Designing a minibinder against a RelE/ParE family toxin

The target is a RelE/ParE family toxin from a type II toxin-antitoxin system of Alphaproteobacteria.

Target sequence: MRWEISRQASDDIDDIIRYTDTNLAADQTRDYVGGLFRSFDLLADNPEMGRVWAPERRCYIYRSHYVFYRIMTNYVVVSDIRNTRQALPEAWQTLR

Starting binder sequence: MSEEEQRRAAESLADRVVREGRRLEREGALSSIQRLLVELGLEFLAEGYYQAAKHIFRLFLKRVREAAAQ

Predicted complex (target, then binder):
Amino acid sequence: MRWEISRQASDDIDDIIRYTDTNLAADQTRDYVGGLFRSFDLLADNPEMGRVWAPERRCYIYRSHYVFYRIMTNYVVVSDIRNTRQALPEAWQTLR
Amino acid sequence: MSEEEQRRAAESLADRVVREGRRLEREGALSSIQRLLVELGLEFLAEGYYQAAKHIFRLFLKRVREAAAQ
């Protein structure tokens, strides 16, 4: 199964790289970003491994980030990526 | 987009990224993170992960453009 990323998820990845570049060494950024893209391959091969978060919205935890995605017929779509410190957050809990 | 089209796009971006990276290195302006993005993208390309390679190459080029603008 293949994966796709939304425009929002692409922007979220760029933000992650900017943050880690400012706050981490380059090799730590390499490990983090490389592992993030490999997790998309993992999700495509195992689409039900993430927890159901809401209708048509699953969540996989990669290190310090929630990877939100949905399962399509022949692929998964990564919709957005949120920091676990921020994203555990209150705003989404009110939607439950 | 077919896998052949994905591969061709990734290889085309790789050519641009390598040229730009070599230029920046000659000028002493290639940052460690820029070098890392080139290396990671080429690694994914070699492994056949064309979508990941393309995305990383685009991030490199975006950062180069932004650095030039500032």
């Amino acid at each position: 199964m293949r994966w796709e990323i939304s425009r929002q998820a692409s922007d979220d990845i760029d933000d992650i790289i900017r943050y880690t570049d400012t706050n981490l060494a380059a090799d730590q950024t390499r490990d983090y970003v490389g592992g993030l893209f490999r997790s998309f391959d993992l999700l495509a091969d195992n689409p039900e491994m993430g927890r159901v978060w809401a209708p048509e919205r699953r969540c996989y935890i990669y290190r310090s980030h929630y990877v939100f995605y949905r399962i399509m017929t022949n692929y998964v779509v990564v919709s957005d990526i949120r920091n676990t410190r921020q994203a555990l957050p209150e705003a989404w809990q009110t939607l439950r | 987009m077919s896998e052949e089209e994905q591969r061709r796009a990734a290889e085309s971006l790789a050519d641009r990224v390598v040229r730009e990276g070599r230029r920046l290195e000659r000028e002493g302006a290639l940052s460690s993170i820029q070098r890392l993005l080139v290396e990671l993208g080429l690694e994914f390309l070699a492994e056949g992960y064309y979508q990941a390679a393309k995305h990383i190459f685009r991030l490199f080029l975006k950062r180069v453009r932004e650095a030039a603008a500032q």

Every structure and binding outcome here is a prediction, with no experimental measurement behind it.

Does Ile56Lys hurt the binder's binding? Yes, predicted binding is far worse. In the starting design, Ile56 on helix 3 rests against the target's Phe37, and with lysine there the binder cannot be placed reliably. The likely cause is the cost of burying a charge beside an aromatic ring. The starting design remains the parent, the best design so far and the one from which the next candidate is made.

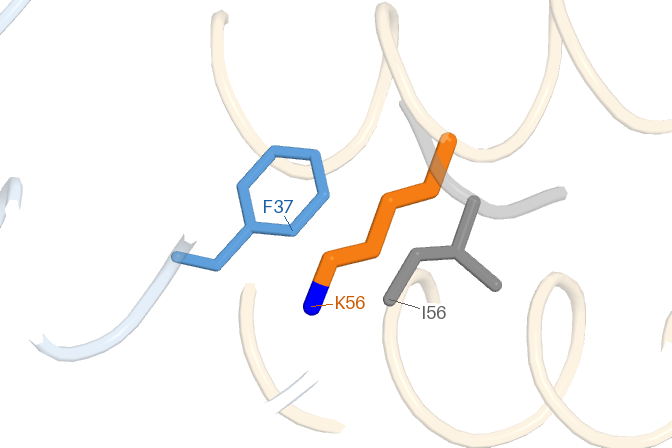
Ile56Lys is shown beside target Phe37, with the old side chain in gray, the new one in orange and the target in blue. Only one of the repeated predictions is pictured each time, with dashes for its possible hydrogen bonds; the discussion ignores those that don't recur across predictions.

Which binds more tightly, the Leu36Gly + Glu43Trp + Leu59Phe candidate or the parent? The parent is predicted to. On helix 2, Leu36 touches the target's Ala26 and Arg30, and Glu43 forms salt bridges with its Arg30 and Arg38; neither replacement keeps a steady contact. On helix 3, Phe59 retains the leucine's contact with target Ile17 and adds Arg18. Elsewhere, binder Glu39 and Glu66 lose their salt bridges, and Ile56 leaves target Phe37. Lost packing and charge pairing probably outweigh the gain, though no single mutation can be blamed.

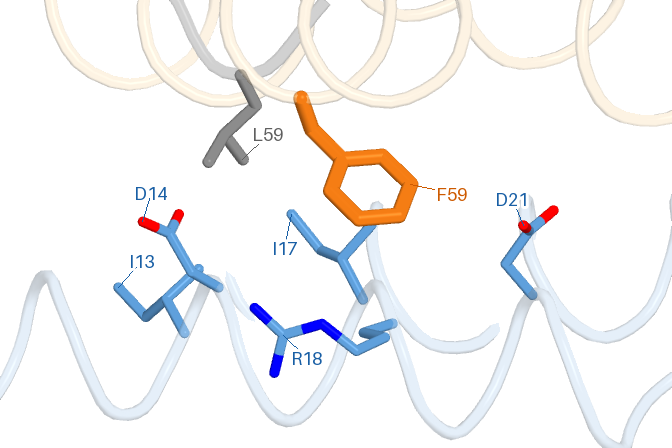
Leu59Phe is shown among target Ile13, Asp14, Ile17, Arg18 and Asp21.

Is the binder improved by Leu40Asn? It appears not; modelled binding worsens greatly. Leu40 on helix 2 lies against the target's Val33 and Gly34, whereas the asparagine candidate has no dependable binding position. This nonpolar patch probably offers a polar amide little in exchange for the water it must shed.

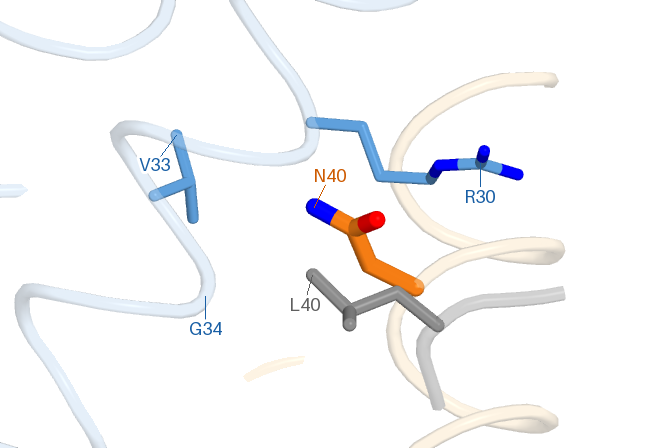
Leu40Asn is shown with target Arg30, Val33 and Gly34.

Is Glu47Ala affinity-enhancing, affinity-reducing or affinity-neutral? It is predicted to be neutral, and the parent stays. Glu47, at the end of helix 2, pairs with the target's Arg38. Alanine makes no lasting contact, and the bridge from binder Glu43 to target Arg30 also disappears. These bridges seem to add little, as is common where water competes for surface charges.

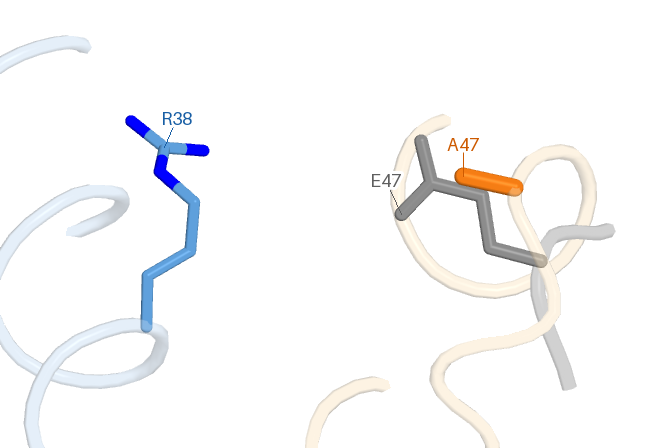
Glu47Ala is shown next to target Arg38.

Does Gln34Met hurt binding? No, it is predicted to help, and this candidate becomes the parent. Neither glutamine nor methionine at this helix 2 position touches the target consistently, so the contacts do not explain the gain.

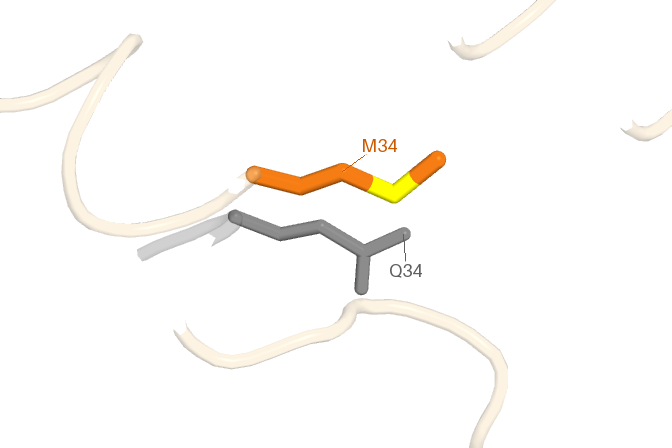
Gln34Met is shown with no target residue near enough to draw.

Between the Arg63His candidate and the parent, which binds more tightly? The candidate does, by a large predicted margin, and becomes the new parent. Arg63 on helix 3 only grazes the target's Asp14, Ile17 and Arg18, while histidine forms a hydrogen bond to Asp14. Binder Ser32 also gains a hydrogen bond to target Asp21, and Ile33 and Gln51 meet target Arg18 and Arg2 respectively, although Leu36 leaves target Thr29. A shorter, mostly neutral side chain may suit this spot because it can engage the aspartate without repelling the target's Arg18.

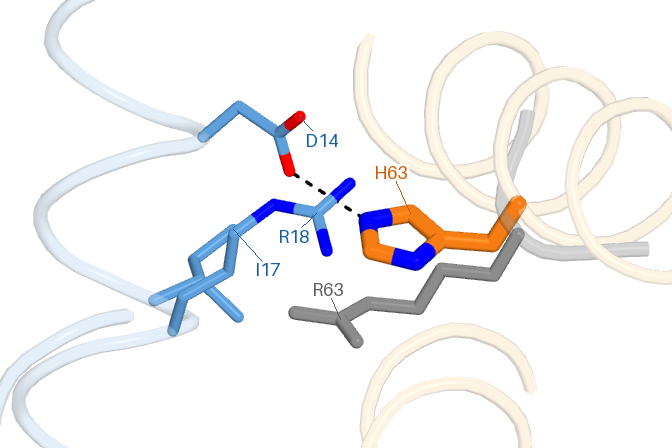
Arg63His is shown with target Asp14, Ile17 and Arg18.

Does Ala52Pro improve the binder? It appears not; predicted binding weakens. Ala52 on helix 3 touches the target's Phe37, and proline touches both Phe37 and Trp3. Binder Leu36 and His63 gain packing against target Thr29 and Asp14 respectively, but Glu43 loses its bridge to target Arg38 and Tyr49 parts from target Asp41. Proline's rigid ring may strain the helix or crowd the interface, offsetting the added contacts.

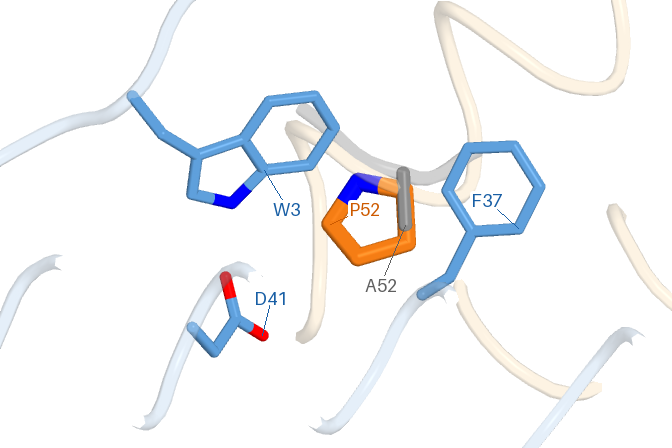
Ala52Pro is shown with target Trp3, Phe37 and Asp41.

Does His55Leu raise affinity, lower it or leave it alone? It lowers computed affinity. His55 on helix 3 sits against the target's Trp3, Ile5 and Phe37, and leucine keeps these neighbours while adding Phe40. The contacts alone therefore do not account for the loss. Histidine's ability to form hydrogen bonds, as it does with target Ser10 in the starting design, may matter.

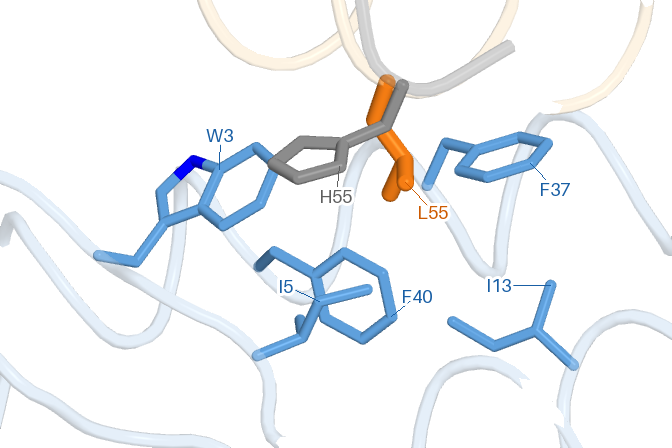
His55Leu is shown among target Trp3, Ile5, Ile13, Phe37 and Phe40.

Is binding harmed by Leu40Ile + Phe44Asn + Ile56Lys? Yes, the prediction is much worse. In the parent, Leu40 covers the target's Val33 and Gly34, Phe44 on the same helix covers its Gly34, Phe37 and Arg38, and Ile56 also meets Phe37. No trustworthy complex emerges for the candidate, plausibly because so much of this hydrophobic face turns polar. Ile56Lys is very damaging alone in the starting design, so the effect of the other two mutations remains unknown.

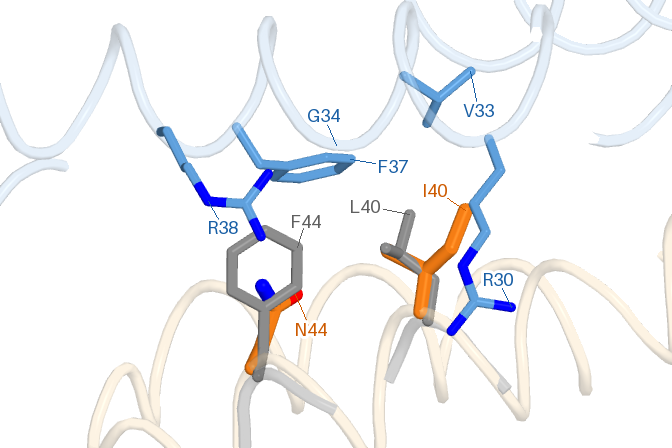
Leu40Ile + Phe44Asn is overlaid on the parent's pose, near target Arg30, Val33, Gly34, Phe37 and Arg38.

Which holds the target more tightly, the Ser32Phe + Glu39Lys + Glu47Arg candidate or the parent? The candidate is predicted to, and all three helix 2 mutations are carried forward. Position 32 trades a hydrogen bond with the target's Asp21 for packing against its Ala26 and Thr29. Position 39 gives up a salt bridge to target Arg30 and finds no steady partner. Position 47 switches its bridge from target Arg38 to Asp41 and adds a backbone hydrogen bond to target Arg2.

The binder also shifts. Its Leu40 moves from target Val33 and Gly34 onto Phe37, Phe44 reaches target Trp3, the Gly48 backbone bonds to target Arg2, and Leu36 leaves target Arg30. New contacts at both ends of helix 2 may favor this seating, but the credit cannot be divided among the mutations.

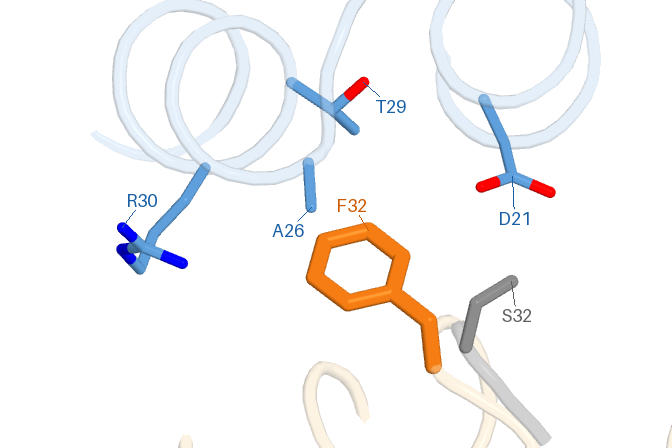
Ser32Phe is shown with target Asp21, Ala26, Thr29 and Arg30.

Is the binder made better by Ala52Ile? It appears not; expected binding falls sharply. Ala52 now lies against the target's Trp3, and the isoleucine candidate finds no convincing fit. Together with the proline result, this suggests a tight space that suits a small, helix-friendly residue.

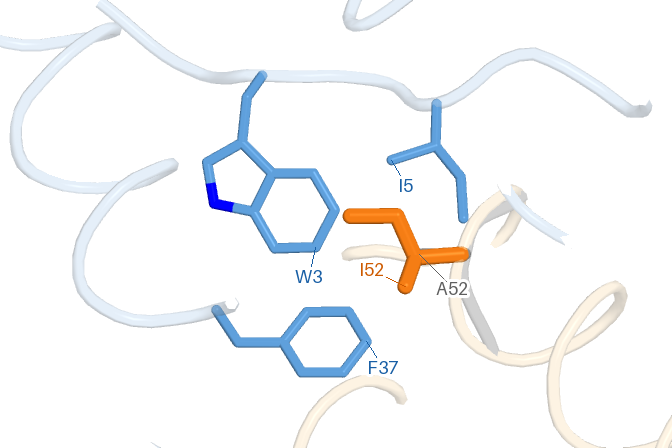
Ala52Ile is overlaid on the parent's pose beside target Trp3, Ile5 and Phe37.

Does Lys62Ser count as enhancing, reducing or neutral for affinity? It strongly reduces predicted affinity. Lys62 on helix 3 forms a salt bridge with the target's Asp14, despite lying near the like charge of its Arg18. Serine, short and uncharged, keeps no regular contact. This bridge seems far more valuable than those lost with Glu47Ala.

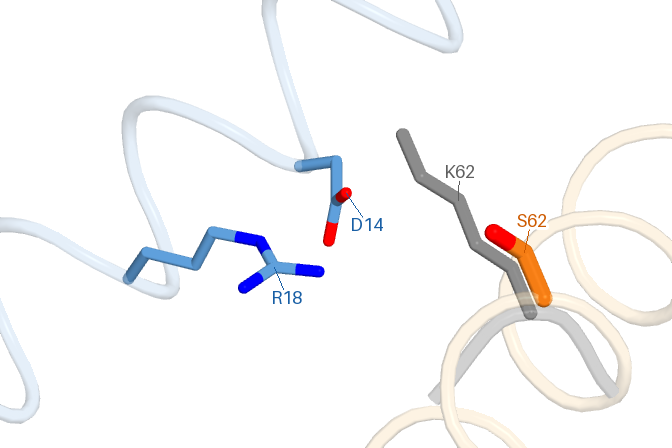
Lys62Ser is shown with target Asp14 and Arg18.

Does Leu36Met + Gly48Glu + Glu66Val hurt binding? Yes, modelled binding suffers badly. In the parent, Leu36 touches the target's Val33, Gly48 in the loop between helices 2 and 3 bonds through its backbone to target Arg2, and Glu66 on helix 3 pairs with target Arg18. The candidate's placement is too uncertain to assign contacts. Valine cannot form a salt bridge, and replacing glycine may distort the loop, but neither effect is isolated here.

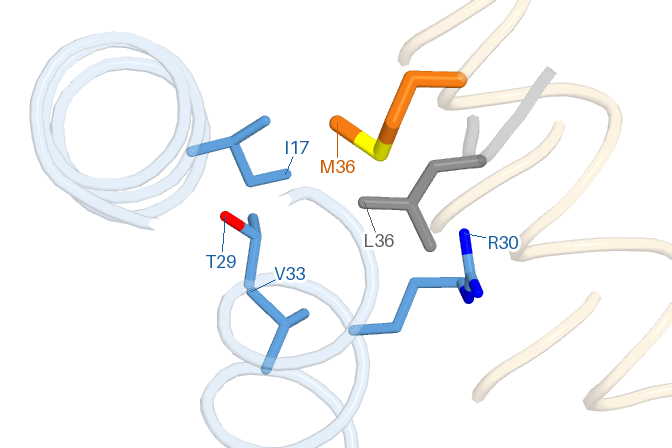
Leu36Met is shown with target Ile17, Thr29, Arg30 and Val33.

Which is the tighter binder, the Phe32Trp + Leu37Met + Gln51Phe candidate or the parent? The parent is, by a wide computed margin. Its Phe32 rests on the target's Ala26 and Thr29, Leu37 on helix 2 just brushes target Ile17, and Gln51 on helix 3 has no stable partner. The candidate lacks a well-defined position on the target. Added bulk may disturb the fit, though the contacts do not show which mutation is responsible.

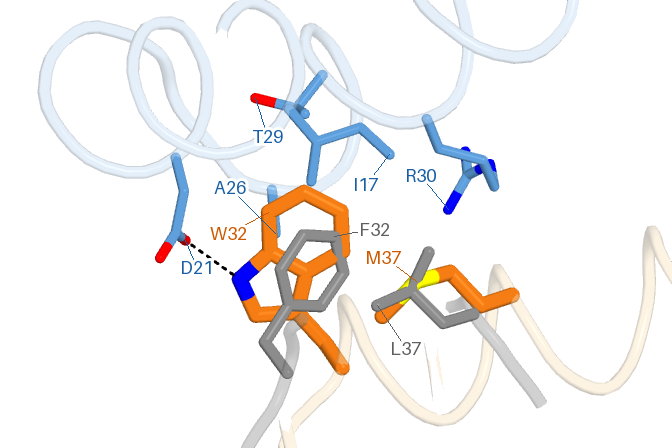
Phe32Trp + Leu37Met is shown with target Ile17, Asp21, Ala26, Thr29 and Arg30.

Is Tyr49Ile an improvement? It appears not; predicted binding is far weaker. The loop residue Tyr49 lies against the target's Arg2 and Trp3, and with isoleucine no reliable arrangement is found. A flat aromatic ring can pack broadly against arginine and tryptophan in a way that a short, branched side chain probably cannot match.

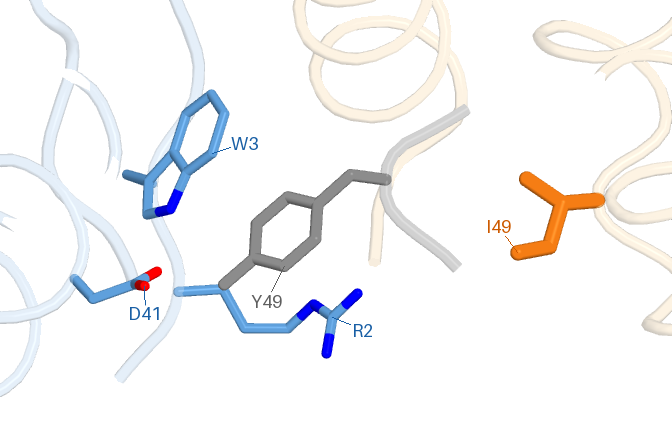
Tyr49Ile is overlaid on the parent's pose near target Arg2, Trp3 and Asp41.

Does Phe32Met + Leu36Gln + Gly48Ala increase affinity, decrease it or leave it unchanged? It greatly decreases predicted affinity. The binder sits differently: Met32 loses the phenylalanine's hold on target Ala26 and Thr29, Gln36 meets target Asp21 in place of Val33, and Ala48 lacks the backbone bond to target Arg2. Loosening both ends of helix 2 together may explain the drop.

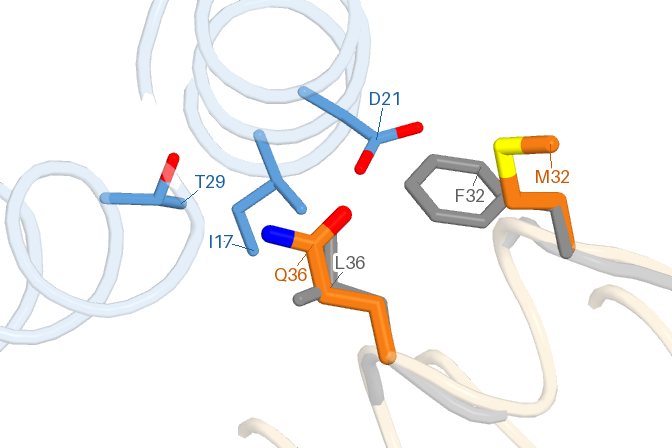
Phe32Met + Leu36Gln is shown near target Ile17, Asp21 and Thr29, with the parent overlaid on the candidate's pose.

The best design overall carries Ser32Phe + Gln34Met + Glu39Lys + Glu47Arg + Arg63His. It is predicted to bind far better than the starting design, and its interface is modelled with confidence.

Final binder sequence: MSEEEQRRAAESLADRVVREGRRLEREGALSFIMRLLVKLGLEFLARGYYQAAKHIFRLFLKHVREAAAQ

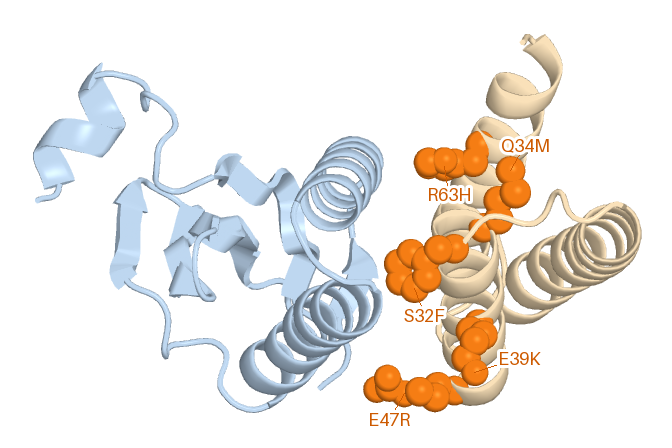
The whole final complex is shown with the target in pale blue, the binder in pale orange and the side chains that differ from the start as orange spheres.

The predictions favor a binder whose helix 2 presents a hydrophobic face. Phe32 covers the target's Ala26 and Thr29, Ile33 its Ile17, Arg18 and Asp21, Leu36 its Val33, Leu40 its Phe37, and Phe44 its Trp3 and Phe37. Around the following loop, they favor a positive Arg47 facing target Asp41, a glycine at 48 whose backbone reaches target Arg2, and an aromatic Tyr49 against target Arg2 and Trp3. The benefit of binder Phe32, Lys39 and Arg47 is seen only as a set, while Met34 helps without a steady contact.

On helix 3, the predictions favor a small Ala52 against target Trp3 and a histidine at 55 that bonds to the backbone of target Ile5. Farther along, Leu59 rests against the target's Asp14, and polar side chains match that residue and its neighbour Arg18: binder Lys62 pairs with the aspartate, Glu66 pairs with the arginine, and His63 forms hydrogen bonds to both. The changes to avoid in the binder, on this computed evidence, are polar or charged side chains at 40 and 56, proline or bulk at 52, leucine at 55, a return to arginine at 63, and removal of the ring at 49 or the positive charge at 62.